The starting minibinder covered a surface of the CRISPR-associated endoribonuclease Cas2 made largely of β-strands, where hydrophobic side chains lay among exposed backbone groups and a few charged residues. All structures and binding effects described here were computed, not measured.

Target sequence: MKWIIAYDIADKKRLTRAHRYLRNIAIPLQNSTFLFSGSLKALETHFAVLTANLNAKEDDVRAYPLYGKLYNLGQRALPEGILLIDFPETHLARLPENP

Starting binder, 70 residues: GRRWYLDVFIRVRRIGDDRYYYFSARTEIPNPRPFEEAARPLDNGDLEFTNTTVRGDYIYPTTLRIRVED

The predicted pose of the binder on its target:
């Protein structure tokens, strides 16, 4: 299962700590947005750790489920794990030209 | 009424390989926060953010796009 984890953390020290934690378990997409691969149970465990040091009044952390496919852009399939260490293998498909 | 969507487009390439693997998905979000602050407006009114992330031997050109529908 894939998830977008997004956050808005007011304090710079809390933000830096959250970012460091998330880099260990997910792929950064932008400063406050990560791509996580895992079960809902794994996500909930990470959220408990992540939120333990946050300020509920000032900080926001959320996750959105993604229902998508990974597409192969070549003639041969790549071995599982080489392409996306943190993703389970799905379908591979051609990359579209620039949007 | 209004509905907000987050579109995610991720290309994945291994360093030294010119092929991309593509992941795309859409999810409904309650509002554009926190995505709106980093995004730029497109001509059609969508908000878009692009970035390139490197992790291990992999490169991830990523596009996030926020869309509102009535």
């Amino acid at each position: 299962m894939k998830w977008i984890i997004a956050y808005d953390i007011a304090d710079k020290k809390r933000l830096t700590r959250a970012h460091r934690y998330l880099r260990n378990i997910a792929i950064p997409l932008q400063n406050s947005t990560f791509l996580f691969s895992g079960s809902l149970k794994a996500l909930e465990t990470h959220f408990a750790v992540l939120t333990a040091n946050l300020n509920a009044k000032e900080d926001d952390v959320r996750a959105y489920p993604l229902y998508g496919k990974l597409y192969n852009l070549g003639q041969r399939a790549l071995p599982e794990g080489i392409l996306l260490i943190d993703f389970p293998e799905t379908h591979l498909a051609r990359l579209p030209e620039n949007p | 009424g209004r509905r907000w969507y987050l579109d995610v487009f991720i290309r994945v390439r291994r360093i030294g390989d010119d092929r991309y693997y593509y992941f795309s998905a859409r999810t409904e979000i309650p509002n554009p926060r926190p995505f709106e602050e980093a995004a730029r407006p497109l001509d059609n009114g969508d908000l878009e953010f692009t970035n390139t992330t490197v992790r291990g031997d992999y490169i991830y050109p990523t596009t996030l796009r926020i869309r509102v529908e009535d």

The target's Ile4, Ala6, Tyr64 and Leu66 formed a nonpolar patch, with charged Asp8 and Arg62 nearby. The binder also met the target segments around Leu29 and Tyr71. Each variant was built on the current lead, the best design so far, and compared with it.

## Variant 1: P34L

For the P34L variant, binding probably improved. Pro34, in a binder loop, had touched target Ala6 and Tyr7; leucine also reached Asp8 and Arg62, and binder Arg33 gained a salt bridge to target Asp60. The longer nonpolar side chain presumably filled this site better. P34L was carried forward.

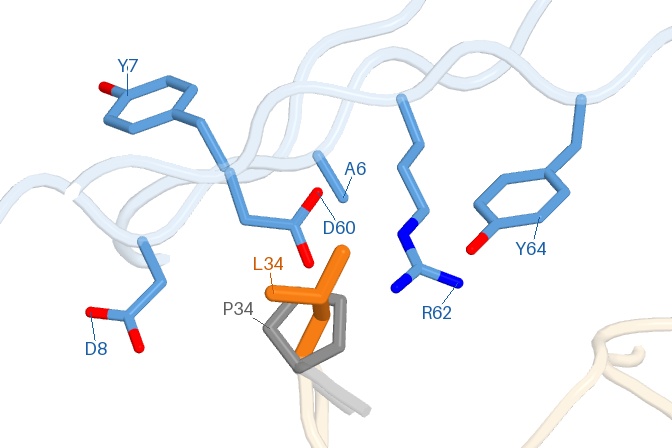
P34L near target Ala6, Tyr7, Asp8 and Arg62, with the old side chain gray, the new one orange and target residues blue. Each close-up shows one of several predicted models, with close polar atoms joined by dashes; some don't hold up in repeat predictions, and the text doesn't count them.

## Variant 2: N51Y

N51Y produced far looser predicted binding than the current lead. Asn51, in binder strand 4, had rested against target Leu29 and hydrogen-bonded to its backbone. The variant could not be placed reliably, so a poor fit of the bulky ring was only a possible explanation. Asn51 was retained.

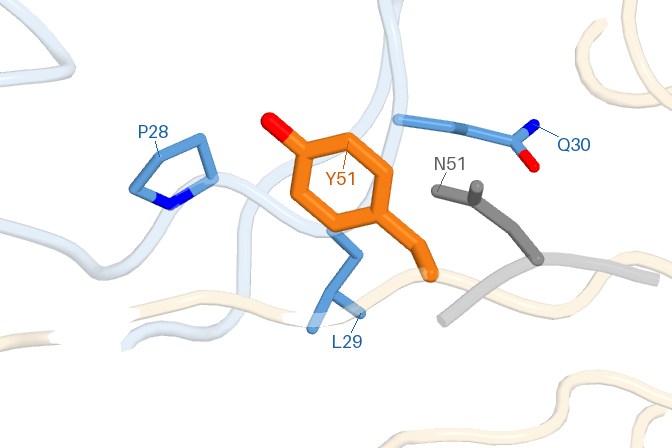
N51Y beside target Pro28, Leu29 and Gln30.

## Variant 3: F23Y

Taken on its own, F23Y appeared to favor binding in the model. This strand 2 ring stayed against target Lys2 and Gly68 while exchanging Leu66 for Lys69 and Phe87. The hydroxyl may have suited the partly polar surroundings, although no new hydrogen bond appeared. F23Y joined the current lead.

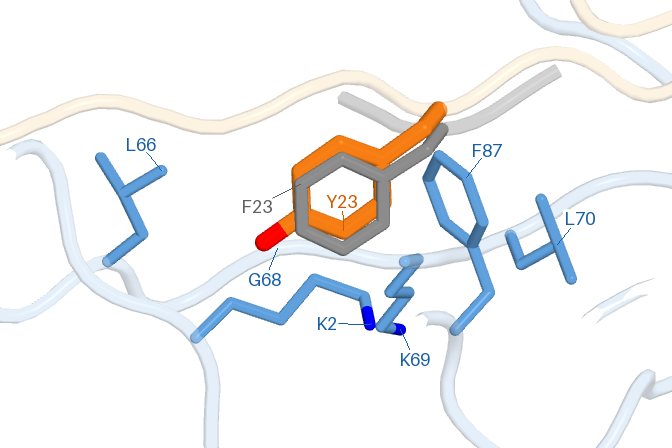
F23Y among target Lys2, Leu66, Gly68, Lys69 and Phe87.

## Variant 4: N51D

With N51D in place, predicted binding fell. Aspartate only grazed target Leu29 and Gln30, and the bond to the Leu29 backbone disappeared. Aspartate matches asparagine in size but lacks its amide donor, suggesting that this site needed the amide itself. The mutation was discarded.

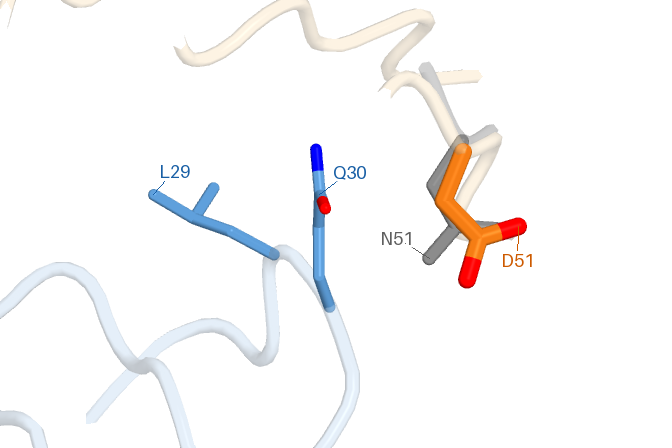
N51D beside target Leu29 and Gln30.

## Variant 5: A25S+R26A+R55Q

The A25S+R26A+R55Q mutant showed diminished computed binding. In binder strand 2, Ser25 added a hydrogen bond to the target Tyr67 backbone, while position 26 remained marginal. In strand 4, Gln55 touched target Ile27 but lost arginine's bonds to the backbone of target Arg23 and Ala26. That loss may have outweighed the gain, but no mutation was isolated, and none was kept.

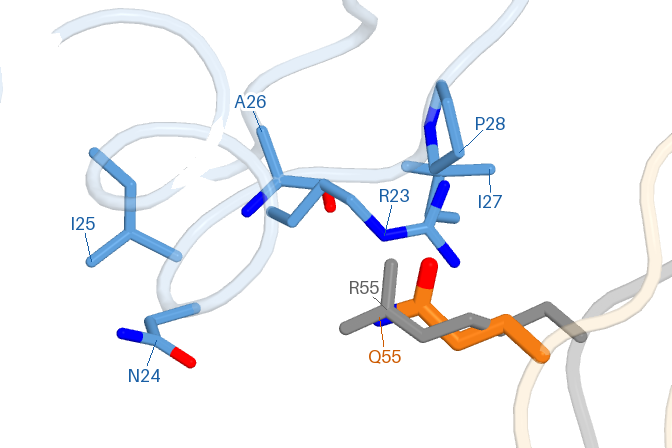
R55Q near target Arg23, Ala26 and Ile27.

## Variant 6: S24H

For the S24H variant, binding probably deteriorated. Both serine and histidine at this strand 2 position paired, backbone to backbone, with target Lys69. The contacts did not explain the decline, and histidine was not adopted.

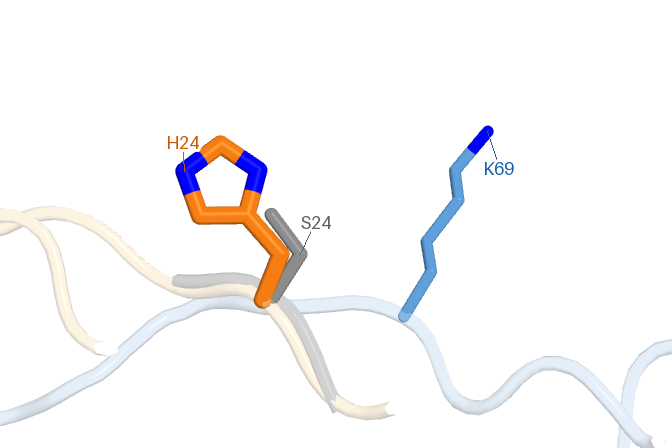
S24H opposite target Lys69.

## Variant 7: Y21F

Y21F gave predicted binding about equivalent to that of the current lead. Tyr21, in binder strand 2, had touched target Asn72 and Leu78 and hydrogen-bonded to the backbone of Arg76 and Leu78. Phenylalanine lost those bonds and lay against target Leu70 and Leu78, so nonpolar contact may have compensated. Tyr21 stayed.

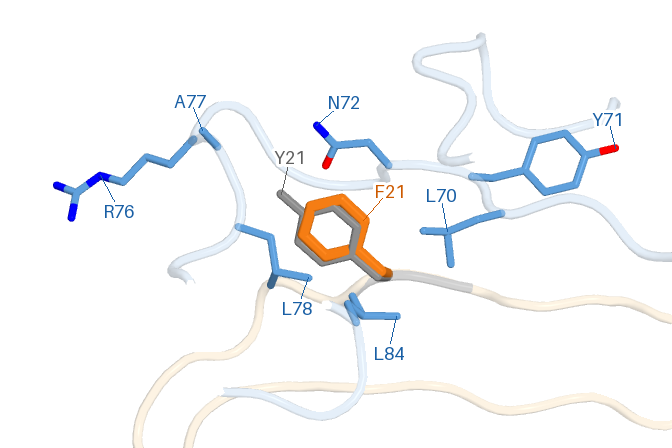
Y21F among target Leu70, Asn72, Arg76 and Leu78.

## Variant 8: S24R

By itself, S24R appeared to disfavor binding in the model. Backbone pairing with target Lys69 persisted, and arginine added no contact of its own. Elsewhere, binder Tyr20 gained contact with target Leu73 and binder Asn51 lost its packing against target Leu29, leaving no clear cause. Like histidine, this large polar residue was rejected.

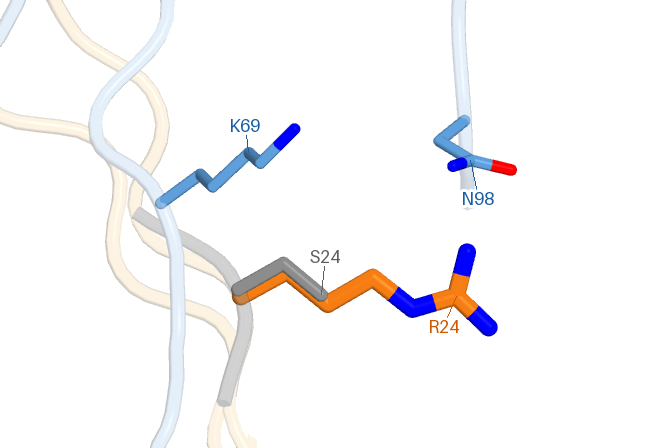
S24R with target Lys69 and Asn98.

## Variant 9: L34N

With L34N in place, predicted binding fell sharply. Asparagine still touched target Ala6 and hydrogen-bonded to Arg62, but gave up leucine's packing against Tyr7, Asp8 and Arg62. Because the two side chains are similar in size, the result suggested that nonpolar coverage mattered more here than a hydrogen bond. Leu34 was retained.

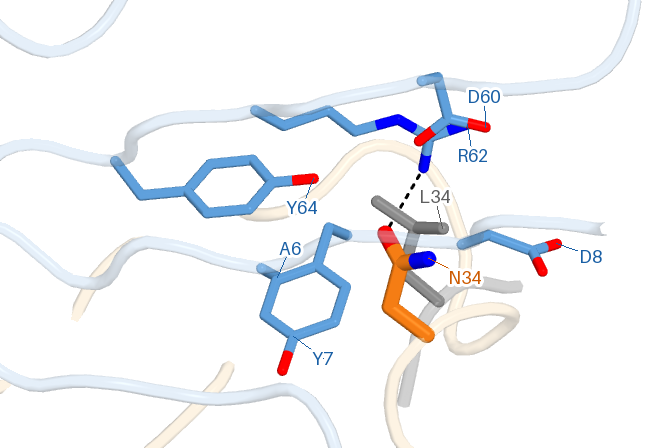
L34N near target Ala6, Tyr7, Asp8 and Arg62.

## Variant 10: P41R+T53V

In the P41R+T53V mutant, computed binding was diminished. Position 41, in binder strand 3, made no consistent target contact with either residue. In strand 4, Val53 stayed against target Pro28 but lacked the hydroxyl that had bonded to its backbone. Either that loss or an effect of replacing proline on the binder's fold could have been responsible. The pair was dropped.

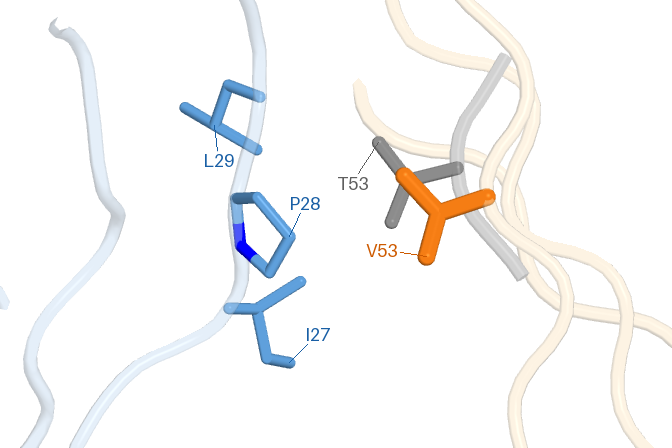
T53V beside target Ile27, Pro28 and Leu29.

## Variant 11: F49S+R55F

For the F49S+R55F variant, binding probably improved. These strand 4 mutations made opposite exchanges. Ser49 replaced a ring's contact with target Gln30 by hydrogen bonding, whereas Phe55 traded bonds to the backbone of target Arg23 and Ala26 for contact with Ile27 and Pro28. Each plausibly matched the polarity of its partners, though neither could be credited alone. Both were carried forward.

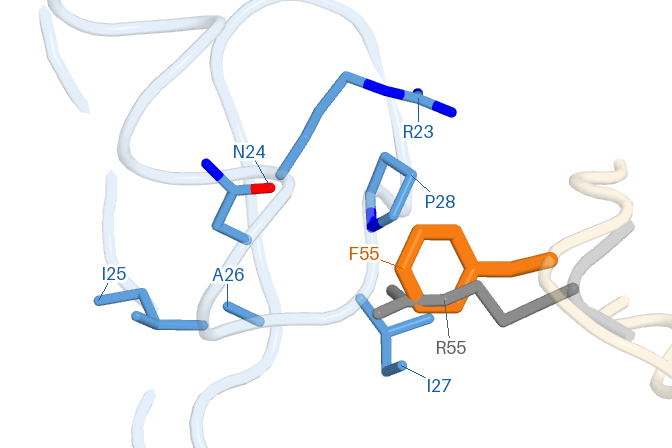
R55F near target Arg23, Ala26, Ile27 and Pro28.

## Variant 12: L64Y

L64Y produced looser predicted binding than the current lead. Leu64, in binder strand 5, had touched target Gln30; tyrosine kept that contact and also reached and hydrogen-bonded to Thr33. However, binder Val8 lost target Leu66, and binder Thr53 lost a bond to the target Leu29 backbone. Accommodating the ring may have cost more than the new contacts repaid, and Leu64 stayed.

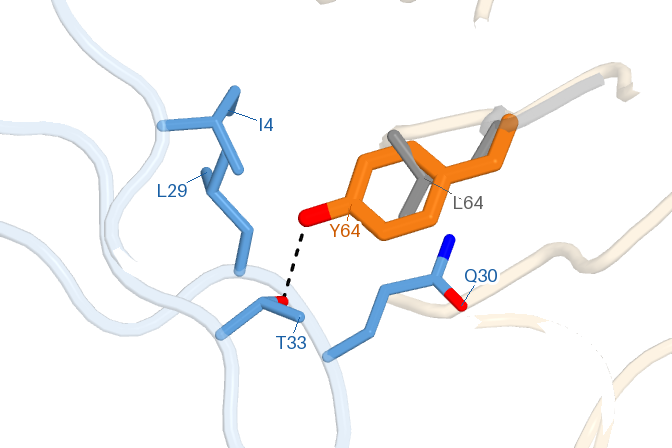
L64Y near target Gln30 and Thr33, with the old binder superimposed on the new pose.

## Variant 13: Y21T

Taken alone, Y21T appeared binding-neutral in the model. In the current lead, Tyr21 now only brushed target Leu70 and Tyr71, and the smaller threonine settled against Leu70. Together with Y21F, this suggested that the position depended little on tyrosine. The current lead was unchanged.

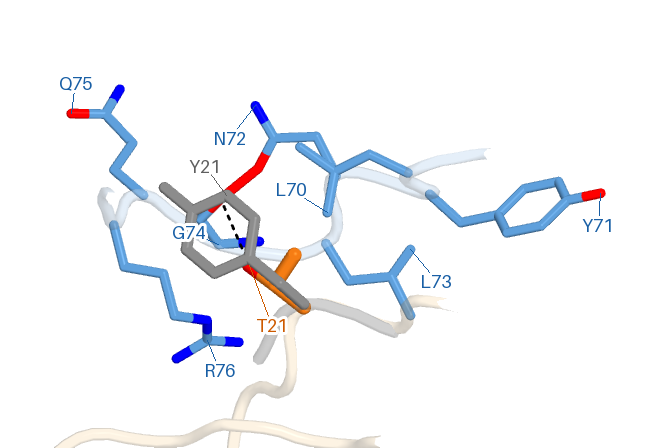
Y21T near target Leu70 and Tyr71, with the old binder superimposed on the new pose.

## Variant 14: I10K+A25I+I29W

With I10K+A25I+I29W in place, predicted binding fell steeply, and no reliable complex emerged. Binder Ile10, in strand 1, had contacted target Leu29 and Leu35; Ala25 had met target Leu66, and loop residue Ile29 target Tyr64. A charge among leucines or crowding by the larger residues could have disrupted the interface, but the causes were inseparable. All three mutations were discarded.

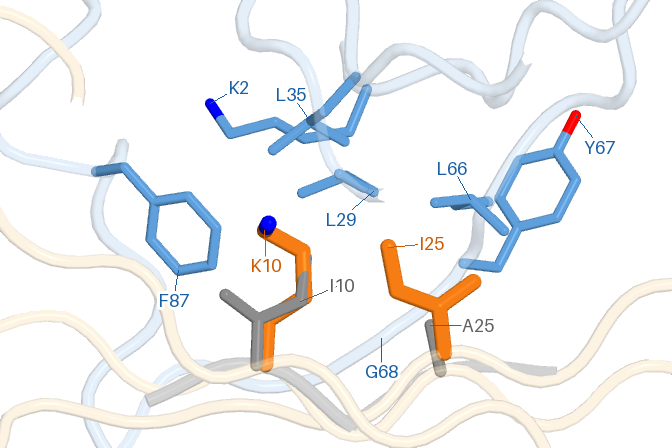
A25I and I10K near target Leu29, Leu35 and Leu66, with the variant superimposed on the earlier design's pose.

## Variant 15: S24P

The S24P mutant showed enhanced computed binding. Proline, which lacks a backbone amide hydrogen, gave up the pairing with target Lys69 and lay against Tyr71. The binder shifted, and the backbones of its Arg26 and Thr62 gained hydrogen bonds to target Tyr67 and Gln30, respectively. Although proline often disrupts strands, here it apparently allowed a better seating that histidine and arginine had not. S24P was carried forward.

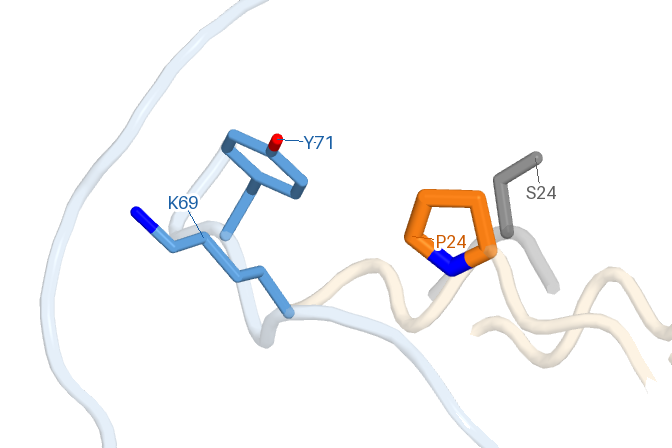
S24P beside target Lys69 and Tyr71.

## Variant 16: T53V

For the T53V variant, binding probably persisted about unchanged. Valine lost threonine's bonds to the backbone of target Pro28 and Leu29 but made nonpolar contact with both, perhaps an even exchange. This cast suspicion on P41R in the earlier pair, although the background had since changed. The variant was not adopted.

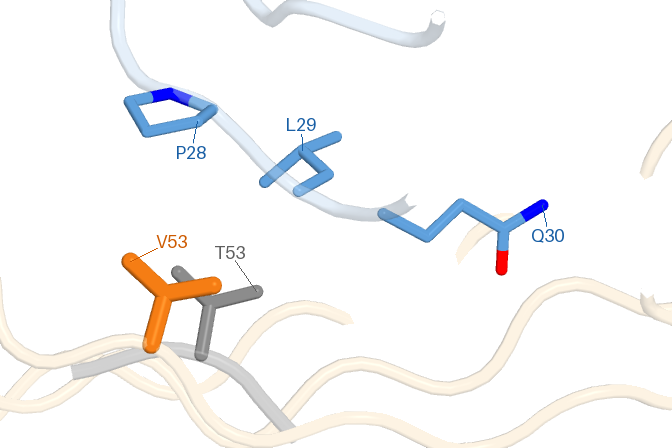
T53V beside target Pro28, Leu29 and Gln30.

## Variant 17: V12I+T53V+T62S

V12I+T53V+T62S produced tighter predicted binding than the current lead. Position 12, in binder strand 1, had no lasting target contact before or after, and Val53 again covered target Pro28 and Leu29. In strand 5, Ser62 preserved threonine's contacts and added a side-chain hydrogen bond to target Gln30. Since T53V alone had been neutral, that bond was a plausible contributor, but V12I or a combined effect could not be excluded. All three were kept.

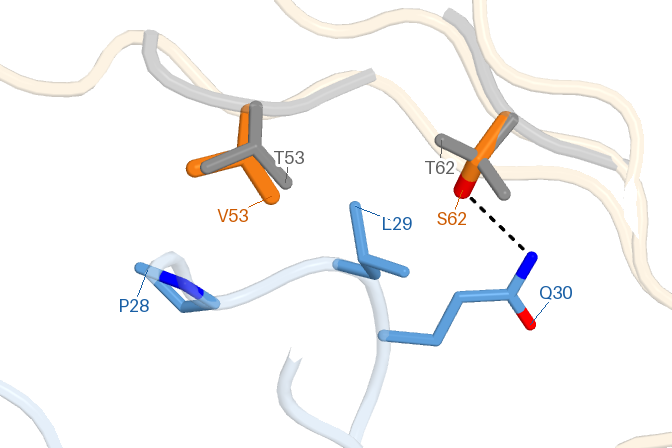
T53V and T62S near target Pro28, Leu29 and Gln30.

## The resulting design

The best design combined V12I+F23Y+S24P+P34L+F49S+T53V+R55F+T62S. It was predicted to bind far better than the starting binder, with a confidently modelled interface.

Final sequence: GRRWYLDVFIRIRRIGDDRYYYYPARTEIPNPRLFEEAARPLDNGDLESTNTVVFGDYIYPSTLRIRVED

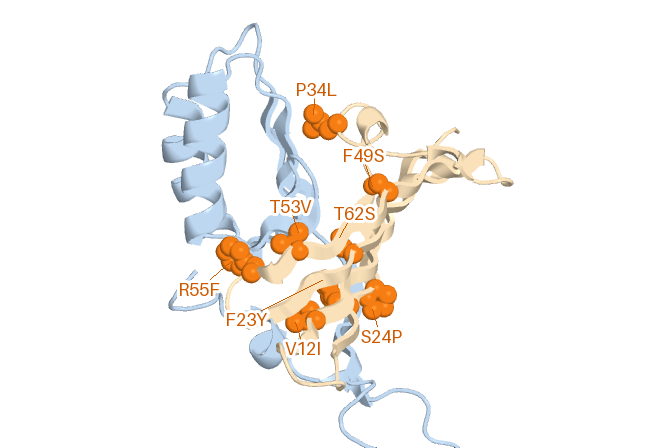
The final complex, with the target pale blue, the binder pale orange and side chains that differ from the start as orange spheres.

The predictions favored a binder that covered the target's Ile4, Ala6, Tyr64 and Leu66 with nonpolar residues: Leu6, Val8, Ala25, Ile29, Leu34 and Phe35. Beside them, binder Arg33 paired with target Asp8 and Asp60. Along target residues 67 to 73, the favored arrangement combined backbone hydrogen bonds with tyrosine at binder position 23 and proline at 24, while position 21 was tolerant. Around target Ile27 to Leu29, it placed hydrophobic Ile10, Val53 and Phe55, although threonine served about equally at 53. Small polar groups completed the interface, with binder Asn51 bonding to the target Leu29 backbone and binder Ser49 and Ser62 to target Gln30; the serines and Phe55 were tested only in combinations.

The predictions argued against replacing the binder's Asn51 amide, making position 34 polar, putting large polar residues at 24 or tyrosine at 64, and adding charge and bulk together at the nonpolar positions 10, 25 and 29.